# Mutating a minibinder against a serine kinase from Eubacteriales

The target is a serine kinase from Eubacteriales, possibly a single domain of it: MVKKTVKINTMQEADRFNKICSRFDCDMDLARGKYYVDAKSIMGIFSLDLSETLELVADTDEEEKIEKMFADFIQK

The starting design is a 93-residue minibinder: SNITLGPLTPLEAKNVFRQLLNNPEDKEEFLGDKADKVRKNLPDWLEAIEKKKAGLYIVYDGDDIIGVALLDEEKPDGADIWLLALKKKYRNQ

Co-folded model of the target and the binder:
């Protein structure tokens, strides 16, 4: 399981983030604390406050692929 | 073109309006001159959405988000548009 702190700044970025998540066959979630939403659902993403940093939780072992594909969103 | 509408729940609609009003890039891209109208009406619009008298929708062109539309849900013959806020490049077409 790969976990990355991410920031999504705009509506267009939310759209792109969602599309990237849909390219994975594994479960992909966005979390704020204990609240999880399906990151493959654009409506689920909008149930979160995007002004805050979020956690991407991917049920995969492919950390390098996650880092590459989500590079624009990952916080240091 | 393939224009479709995706409905938002009241919570999602509130978060989207907040995003559009508070993020400078989204405010300029989607609202522009309409930002004051949205800010002024927002309390009444959110109440109407909660009561299902209105609905906020994401406007898509194919798979791409191009804007939002706030529709009157009380008119059985057709919906009146309370707000149509499209990205700049779609407003000039």
């Amino acid at each position: 399981m790969v976990k990355k702190t991410v920031k999504i700044n705009t509506m267009q970025e939310a759209d792109r983030f969602n599309k990237i998540c849909s390219r994975f066959d594994c479960d992909m979630d966005l979390a704020r604390g204990k609240y999880y939403v399906d990151a493959k659902s654009i409506m689920g993403i909008f149930s979160l406050d995007l002004s805050e940093t979020l956690e991407l939780v991917a049920d995969t072992d492919e950390e390098e692929k996650i880092e590459k594909m989500f590079a624009d969103f990952i916080q240091k | 073109s393939n224009i479709t509408l995706g409905p938002l729940t009241p919570l999602e609609a509130k978060n989207v309006f907040r995003q559009l009003l508070n993020n400078p890039e989204d405010k300029e891209e989607f609202l522009g001159d309409k930002a004051d109208k949205v800010r002024k009406n927002l309390p009444d619009w959110l109440e109407a959405i909660e009561k299902k008298k209105a609905g906020l929708y994401i406007v898509y062109d194919g798979d791409d988000i191009i804007g939002v539309a706030l529709l009157d849900e009380e008119k059985p013959d057709g919906a009146d548009i309370w707000l149509l806020a499209l990205k700049k490049k779609y407003r000039n077409q």

All structures and outcomes described here are computed predictions, and none has been verified by measurement.

## Trial 1: L11H, N15A, Y60M and I65L

Introduced into the starting binder, L11H, N15A, Y60M and I65L produce a predicted gain in binding. In the first helix, H11 packs against target S47 and hydrogen bonds to its backbone, whereas A15 gives up the asparagine's bonds to the backbone of target F46 and S47. M60, in the first strand, finds no lasting partner. In the second strand, L65 trades target I42 for M11 while retaining D15 and F46. No mutation can be credited alone, and all four enter the template, the best design so far.

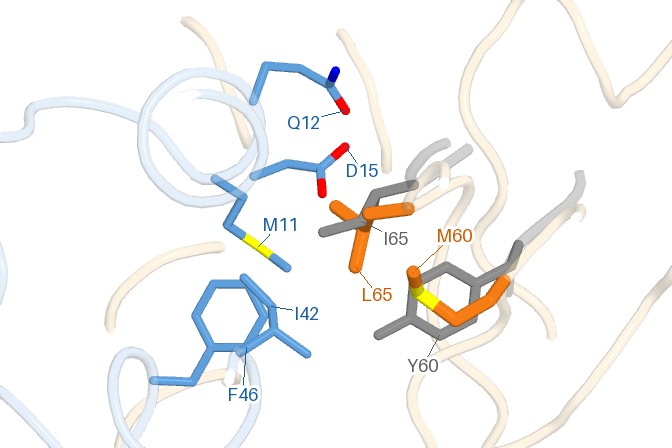
Binder mutations I65L and Y60M near target M11, D15, I42 and F46, with old side chains in gray, new ones in orange and target residues in blue. Here and below, any dashes link polar atoms that lie close in one sampled model; the description keeps to bonds found in a majority of the models.

## Trial 2: E12I and A15N

Predicted binding for the E12I and A15N variant seems weaker than for the template. Position 12 leaves target M43 and S47 to lie against D49, which also hydrogen bonds to binder N15 and H11. Binder L8 loses target M43, and binder Q19 loses target N9 and M11. The binder appears to have shifted, exchanging nonpolar packing for less useful polar contacts. The template is kept.

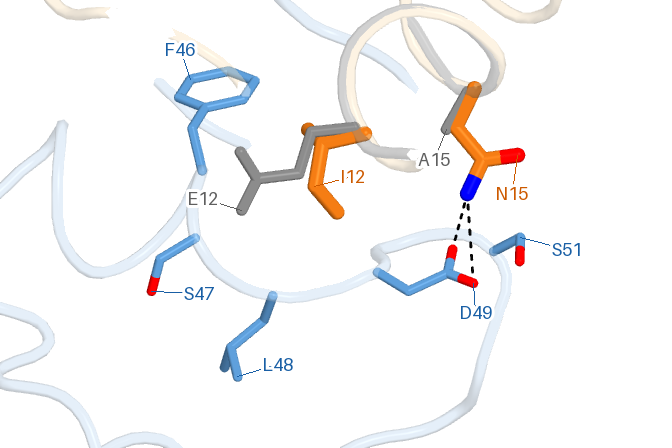
E12I and A15N near target F46, S47 and D49, with the old binder laid onto the new pose.

## Trial 3: Q19R and D26E

Compared with the template, Q19R and D26E are predicted to reduce affinity sharply, and the model cannot place the variant reliably. Binder Q19 in the first helix and D26 in the second normally hydrogen bond to the backbone of target N9 and M11, respectively. Such bonds depend on precise reach, so longer side chains may overshoot. Neither mutation is retained.

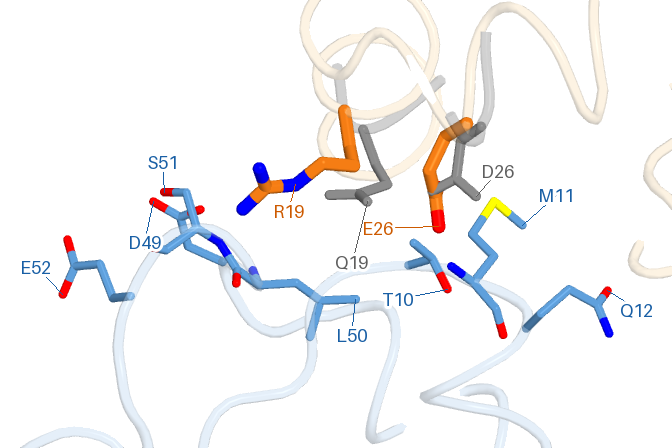
D26E and Q19R near target T10, M11 and L50, with the variant laid onto the template's pose.

## Trial 4: E25D and D63N

Modelled affinity following E25D and D63N turns out lower. The shorter D25, in the second helix, largely withdraws from target T10. Loop position 63 only grazes target D15 and K19 with either residue, although removing its negative charge could weaken attraction to the lysine. These small changes do not settle the cause, and the template stands.

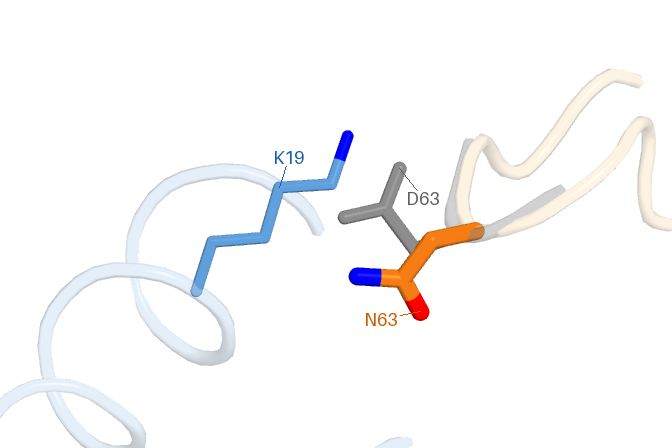
D63N beside target K19.

## Trial 5: E12L, L20D, N23I and D63P

In the template, E12L, L20D, N23I and D63P produce a large predicted loss in binding, and the pose becomes uncertain. L20D puts a charge where leucine packed against target M11, and N23I removes an amide from the loop residue bonded to the backbone of target N9. Either is a plausible liability, though the leucine facing target M43 and the loop proline may also contribute. All are discarded.

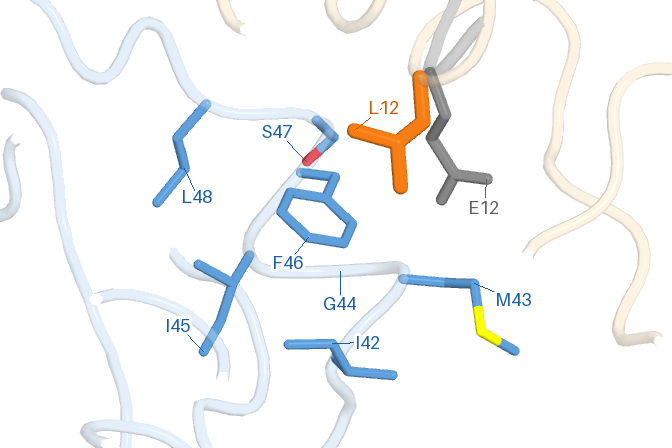
E12L near target M43, F46 and S47, with the variant laid onto the template's pose.

## Trial 6: E25W, F30L, I58V and V68S

The E25W, F30L, I58V and V68S variant is expected to bind far more weakly than the template, with no dependable docking position. Binder F30 and I58, which cover target M11 and F46 respectively, both shrink, while position 68 turns polar near M11. A thinner hydrophobic surface could explain the loss, as could a bulky tryptophan beside target T10. The template is unchanged.

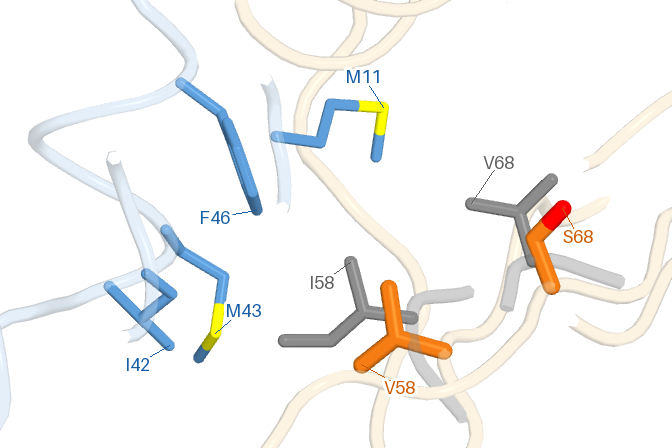
I58V and V68S near target M11, M43 and F46, with the variant laid onto the template's pose.

## Trial 7: V16A, L20K, D64L and L65I

Relative to the template, V16A, L20K, D64L and L65I are predicted to reduce affinity greatly, leaving the complex poorly defined. Alanine offers target F46 less surface than valine, lysine brings a charge toward target M11, and L64 cannot form the salt bridge to target K19. L65I merely restores the starting residue, so the other three seem likelier causes. None is carried forward.

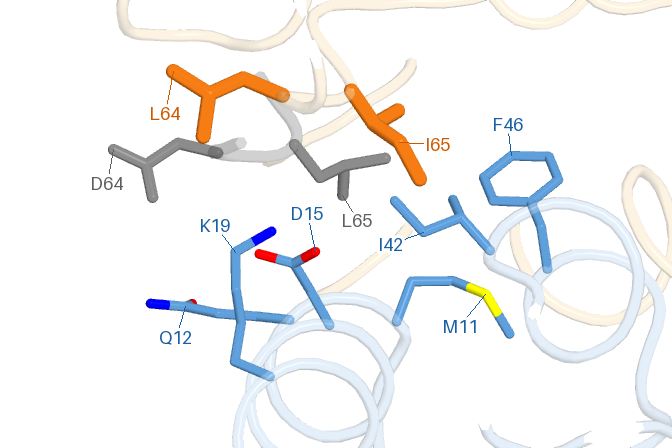
L65I and D64L near target M11, D15, K19 and F46.

## Trial 8: E12R, N23I, E25R and D64E

Computed affinity after E12R, N23I, E25R and D64E is much lower, and no trustworthy pose emerges. Arginines reverse the charges facing target M43 and T10, and the amide near target N9 again disappears. E64 keeps a negative charge for target K19 but alters its reach. The effects cannot be separated, and the template remains.

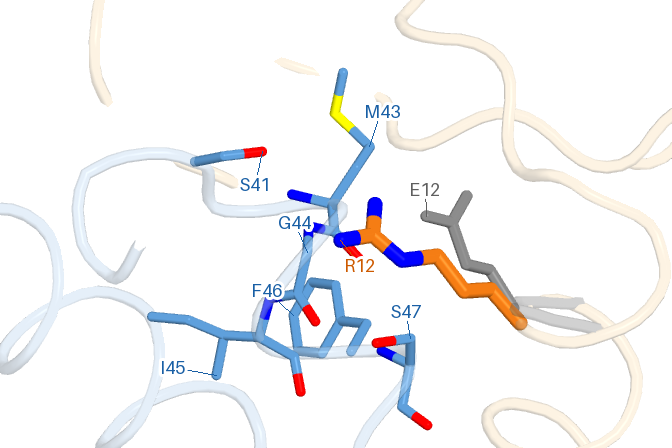
E12R near target M43, F46 and S47, with the variant laid onto the template's pose.

## Trial 9: E12I, E25D and M60Y

Introduced together, E12I, E25D and M60Y produce a predicted gain over the template. I12 keeps target M43 and S47 and adds F46, a largely nonpolar patch that should suit isoleucine. The restored Y60 brushes target D15, I42 and M43, while D25 draws back from T10. The gain comes despite binder F30 losing target M11 and binder D64 losing its salt bridge.

E12I and E25D each fared poorly with other companions in trials 2 and 4, so a combined loss need not count against every mutation involved. This variant becomes the template.

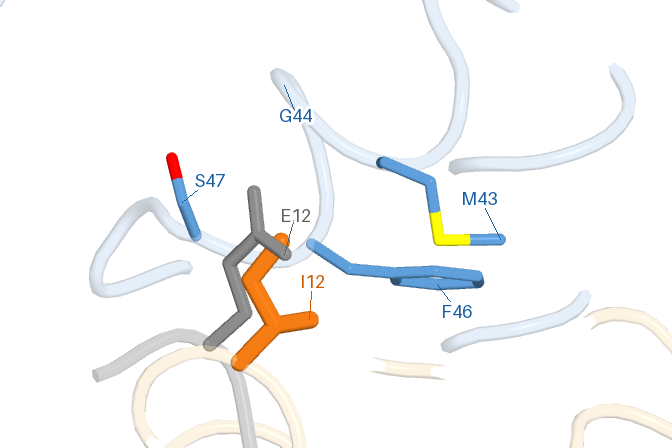
E12I against target M43, F46 and S47.

## Trial 10: I58V, Y60F and L65F

Binding for the I58V, Y60F and L65F variant is predicted to be far weaker than for the template, and its placement is unresolved. Binder I58 and L65 both rest on target F46. Shrinking one and enlarging the other may spoil that fit despite preserving hydrophobicity, and the role of the tyrosine's lost hydroxyl is unknown. The mutations are dropped.

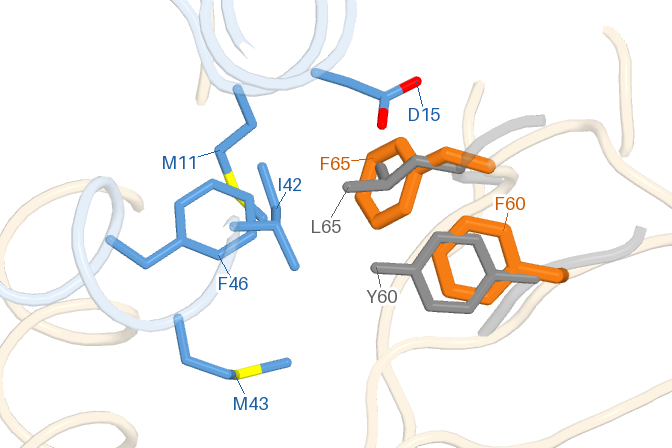
L65F and Y60F near target D15, I42 and F46, with the variant laid onto the template's pose.

## Trial 11: H11L and A15N

Compared with the template, H11L and A15N are predicted to enhance affinity. Both restore starting residues. H11 had retained only a glancing contact with target S47, so little is sacrificed when L11 makes no stable contact. N15 recovers hydrogen bonds to the backbone of target F46 and S47, which an alanine side chain cannot supply.

Binder F30 returns to target M11 as V16 and L20 retreat from it, and binder D64 regains its salt bridge to target K19, albeit close to the like-charged D15. Unlike trial 2, I12 and N15 now both engage target F46 and S47, suggesting that their fit depends on the surrounding residues. The pair joins the template.

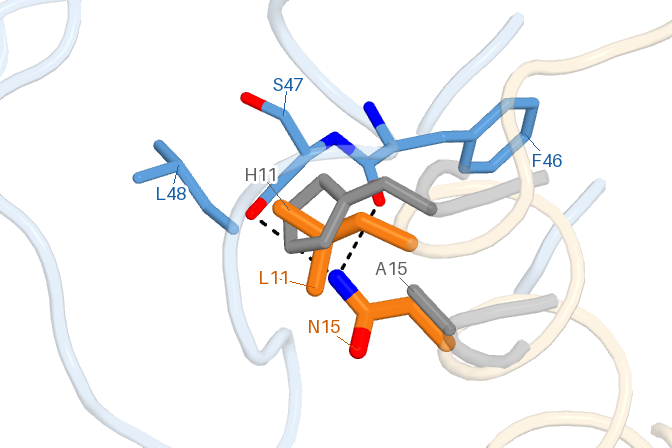
A15N and H11L near target F46, S47 and L48.

## Trial 12: I12F, D63W, D64Q and K87Y

Predicted affinity following I12F, D63W, D64Q and K87Y falls steeply, and the model finds no convincing complex. Phenylalanine may be too large for the space beside target M43 and F46, and both acidic residues facing target K19 are gone. Binder K87, in a loop, scarcely reached target Q12, so its part is unclear. The template is retained.

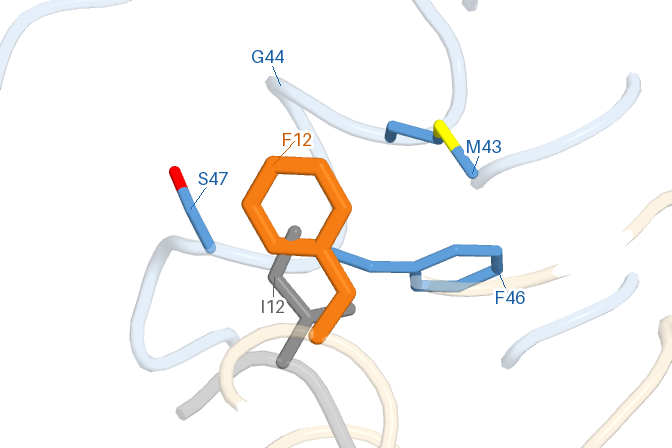
I12F near target M43, F46 and S47.

## Trial 13: D26G, F30W, D63P and K87L

Placed in the template, D26G, F30W, D63P and K87L cause a large predicted loss in binding and an unreliable pose. Glycine removes the side chain that met target T10 and M11 and may loosen the second helix, while tryptophan could crowd M11. Proline constrains the loop whose backbone bonded to target K19, and position 87 was peripheral. None is adopted.

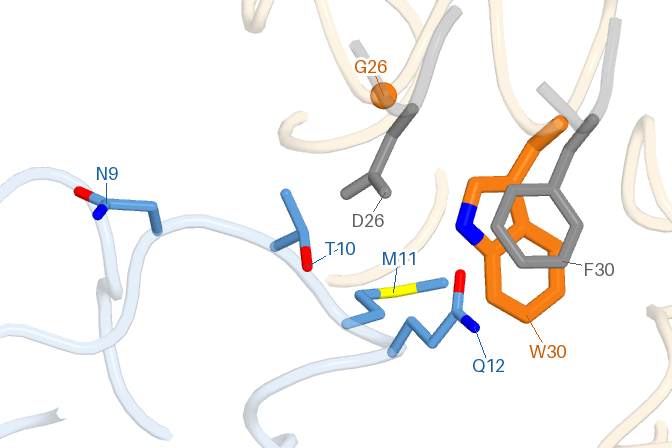
D26G and F30W near target N9, T10 and M11.

## Trial 14: L20Q and D63W

The L20Q and D63W variant seems, in the model, to bind far more weakly than the template. Q20 packs against target M11, and W63 keeps the backbone hydrogen bond to target K19 but loses the aspartate's packing and charge. Nearby, binder L65 loses its backbone bond to target D15. Disturbance of this strand may contribute, though the contacts hardly account for so large a drop. The template stays.

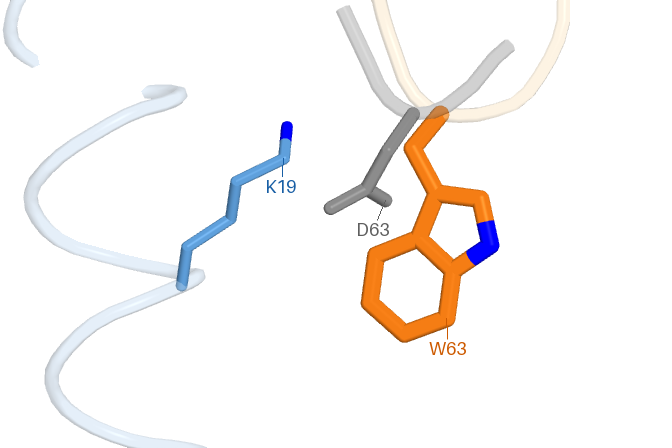
D63W beside target K19.

## Trial 15: Q19F, N23P and D64R

Against the template, Q19F, N23P and D64R are predicted to reduce affinity severely, with no well-defined binding mode. Phenylalanine and proline cannot donate the hydrogen bonds that binder Q19 and N23 made to the backbone of target N9. R64 might pair with target D15, but would be expected to repel K19. All three are set aside.

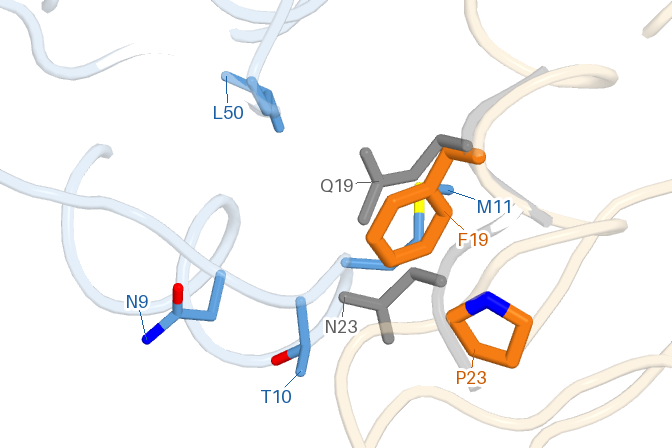
Q19F and N23P near target N9, M11 and L50, with the variant laid onto the template's pose.

## Trial 16: F30Y, D64S and V68L

Modelled affinity following F30Y, D64S and V68L comes out lower. Y30 still packs against target M11, and L68 remains as marginal to it as valine was. The clearest change is at S64, which escapes repulsion from target D15 but forfeits the salt bridge to K19, possibly an unfavorable exchange. The template is kept.

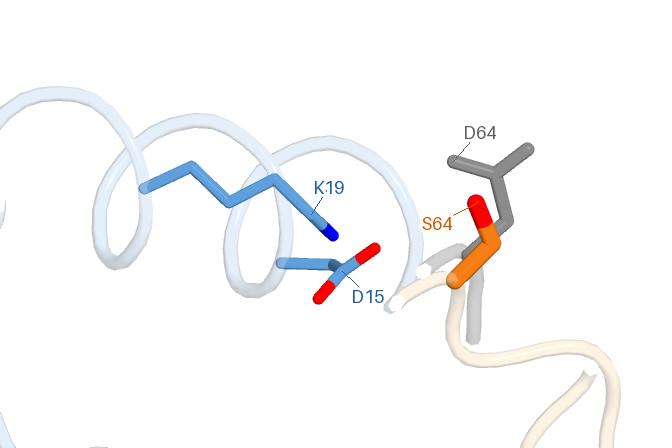
D64S near target D15 and K19.

## Trial 17: Y60M and D64G

Introduced into the template, Y60M and D64G produce a large predicted loss in binding. M60 gives up the tyrosine's faint contacts with target D15 and I42, and G64 loses the salt bridge. Hydrogen bonds from binder D63 to target K19 and from binder N15 to target F46 also vanish. Since the gain in trial 9 survived loss of the salt bridge, glycine's flexibility within a strand may be an additional cost. Neither mutation is kept.

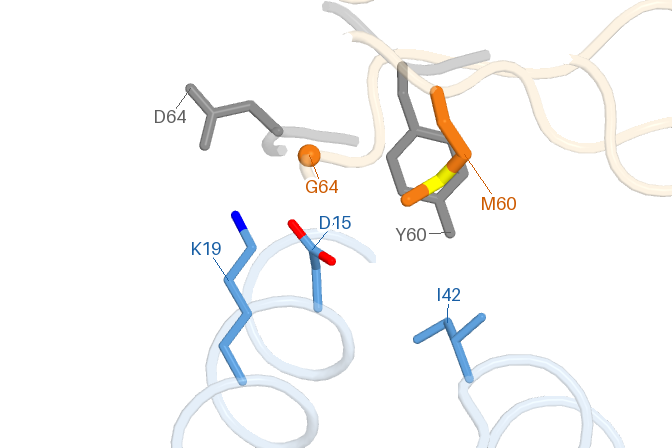
D64G and Y60M near target D15, K19 and I42.

## Trial 18: I12Q, Q19E and D26K

Predicted binding for the I12Q, Q19E and D26K variant is far below that of the template, and its position on the target is uncertain. Q12 brings a polar group to target M43 and F46, and E19 lacks the amide that bonded to target N9. K26 replaces a hydrogen bond acceptor with a donor beside the backbone of target M11. The template is unchanged.

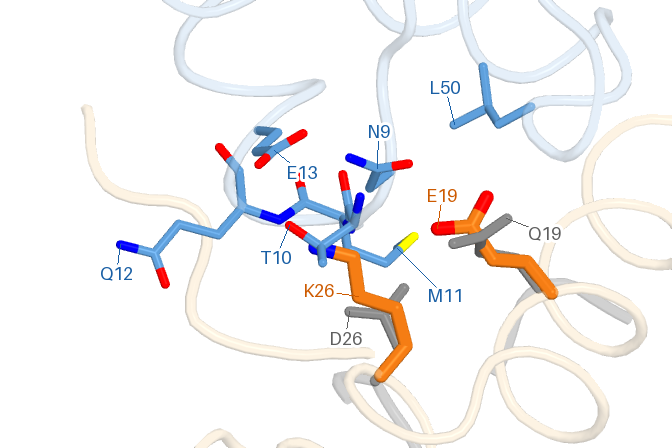
Q19E and D26K near target N9, T10 and M11, with the variant laid onto the template's pose.

## Trial 19: I12Q and Q19E

Compared with the template, I12Q and Q19E are predicted to reduce affinity greatly. Binder Q12 keeps the isoleucine's packing partners and adds hydrogen bonds to target S47 and the M43 backbone. E19, however, loses the bond to target N9 and most contact with M11 and L50, and binder L65 loses its bond to target D15. Position 19 is therefore the likelier cause. A pose does form here, implicating D26K in its absence in trial 18. The template stands.

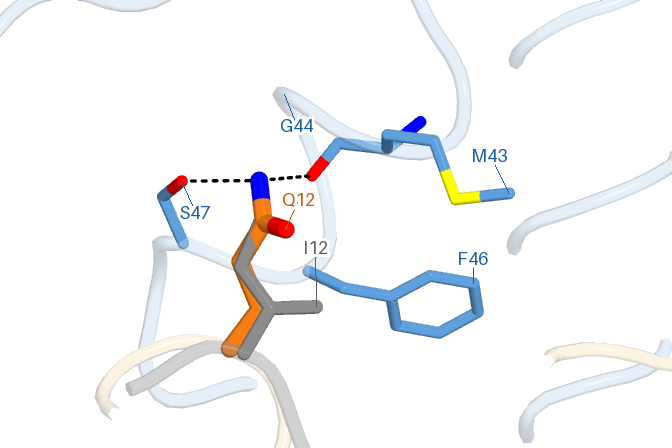
I12Q against target M43, F46 and S47.

## The resulting design and the target's preferences

The best design overall comes from trial 11: SNITLGPLTPLIAKNVFRQLLNNPDDKEEFLGDKADKVRKNLPDWLEAIEKKKAGLYIVYDGDDLIGVALLDEEKPDGADIWLLALKKKYRNQ

It differs from the start only by E12I, E25D and I65L, yet is predicted to bind far better, with a confidently modelled interface.

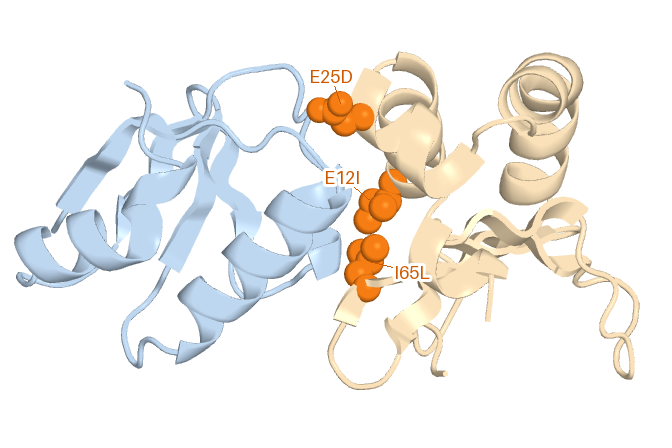
The final complex, with the target in pale blue, the binder in pale orange and side chains differing from the start as orange spheres.

The predictions favor closely fitted aliphatic side chains over target M43 and F46, supplied by binder L8, I12, V16, I58 and L65, and an aromatic ring, F30, against target M11. Around this packing they favor polar groups that reach the target's backbone: binder N15 for F46 and S47, Q19 and N23 for N9, and D26 for M11. They also favor aspartates at binder positions 63 and 64 facing target K19, with the L65 backbone bonded to target D15.

Because the mutations were always combined, the cautions are inferences. The predictions argue against altering binder Q19 or D26, placing charges against target M11, resizing the residues on target F46, and introducing glycine, proline or bulky rings near target K19.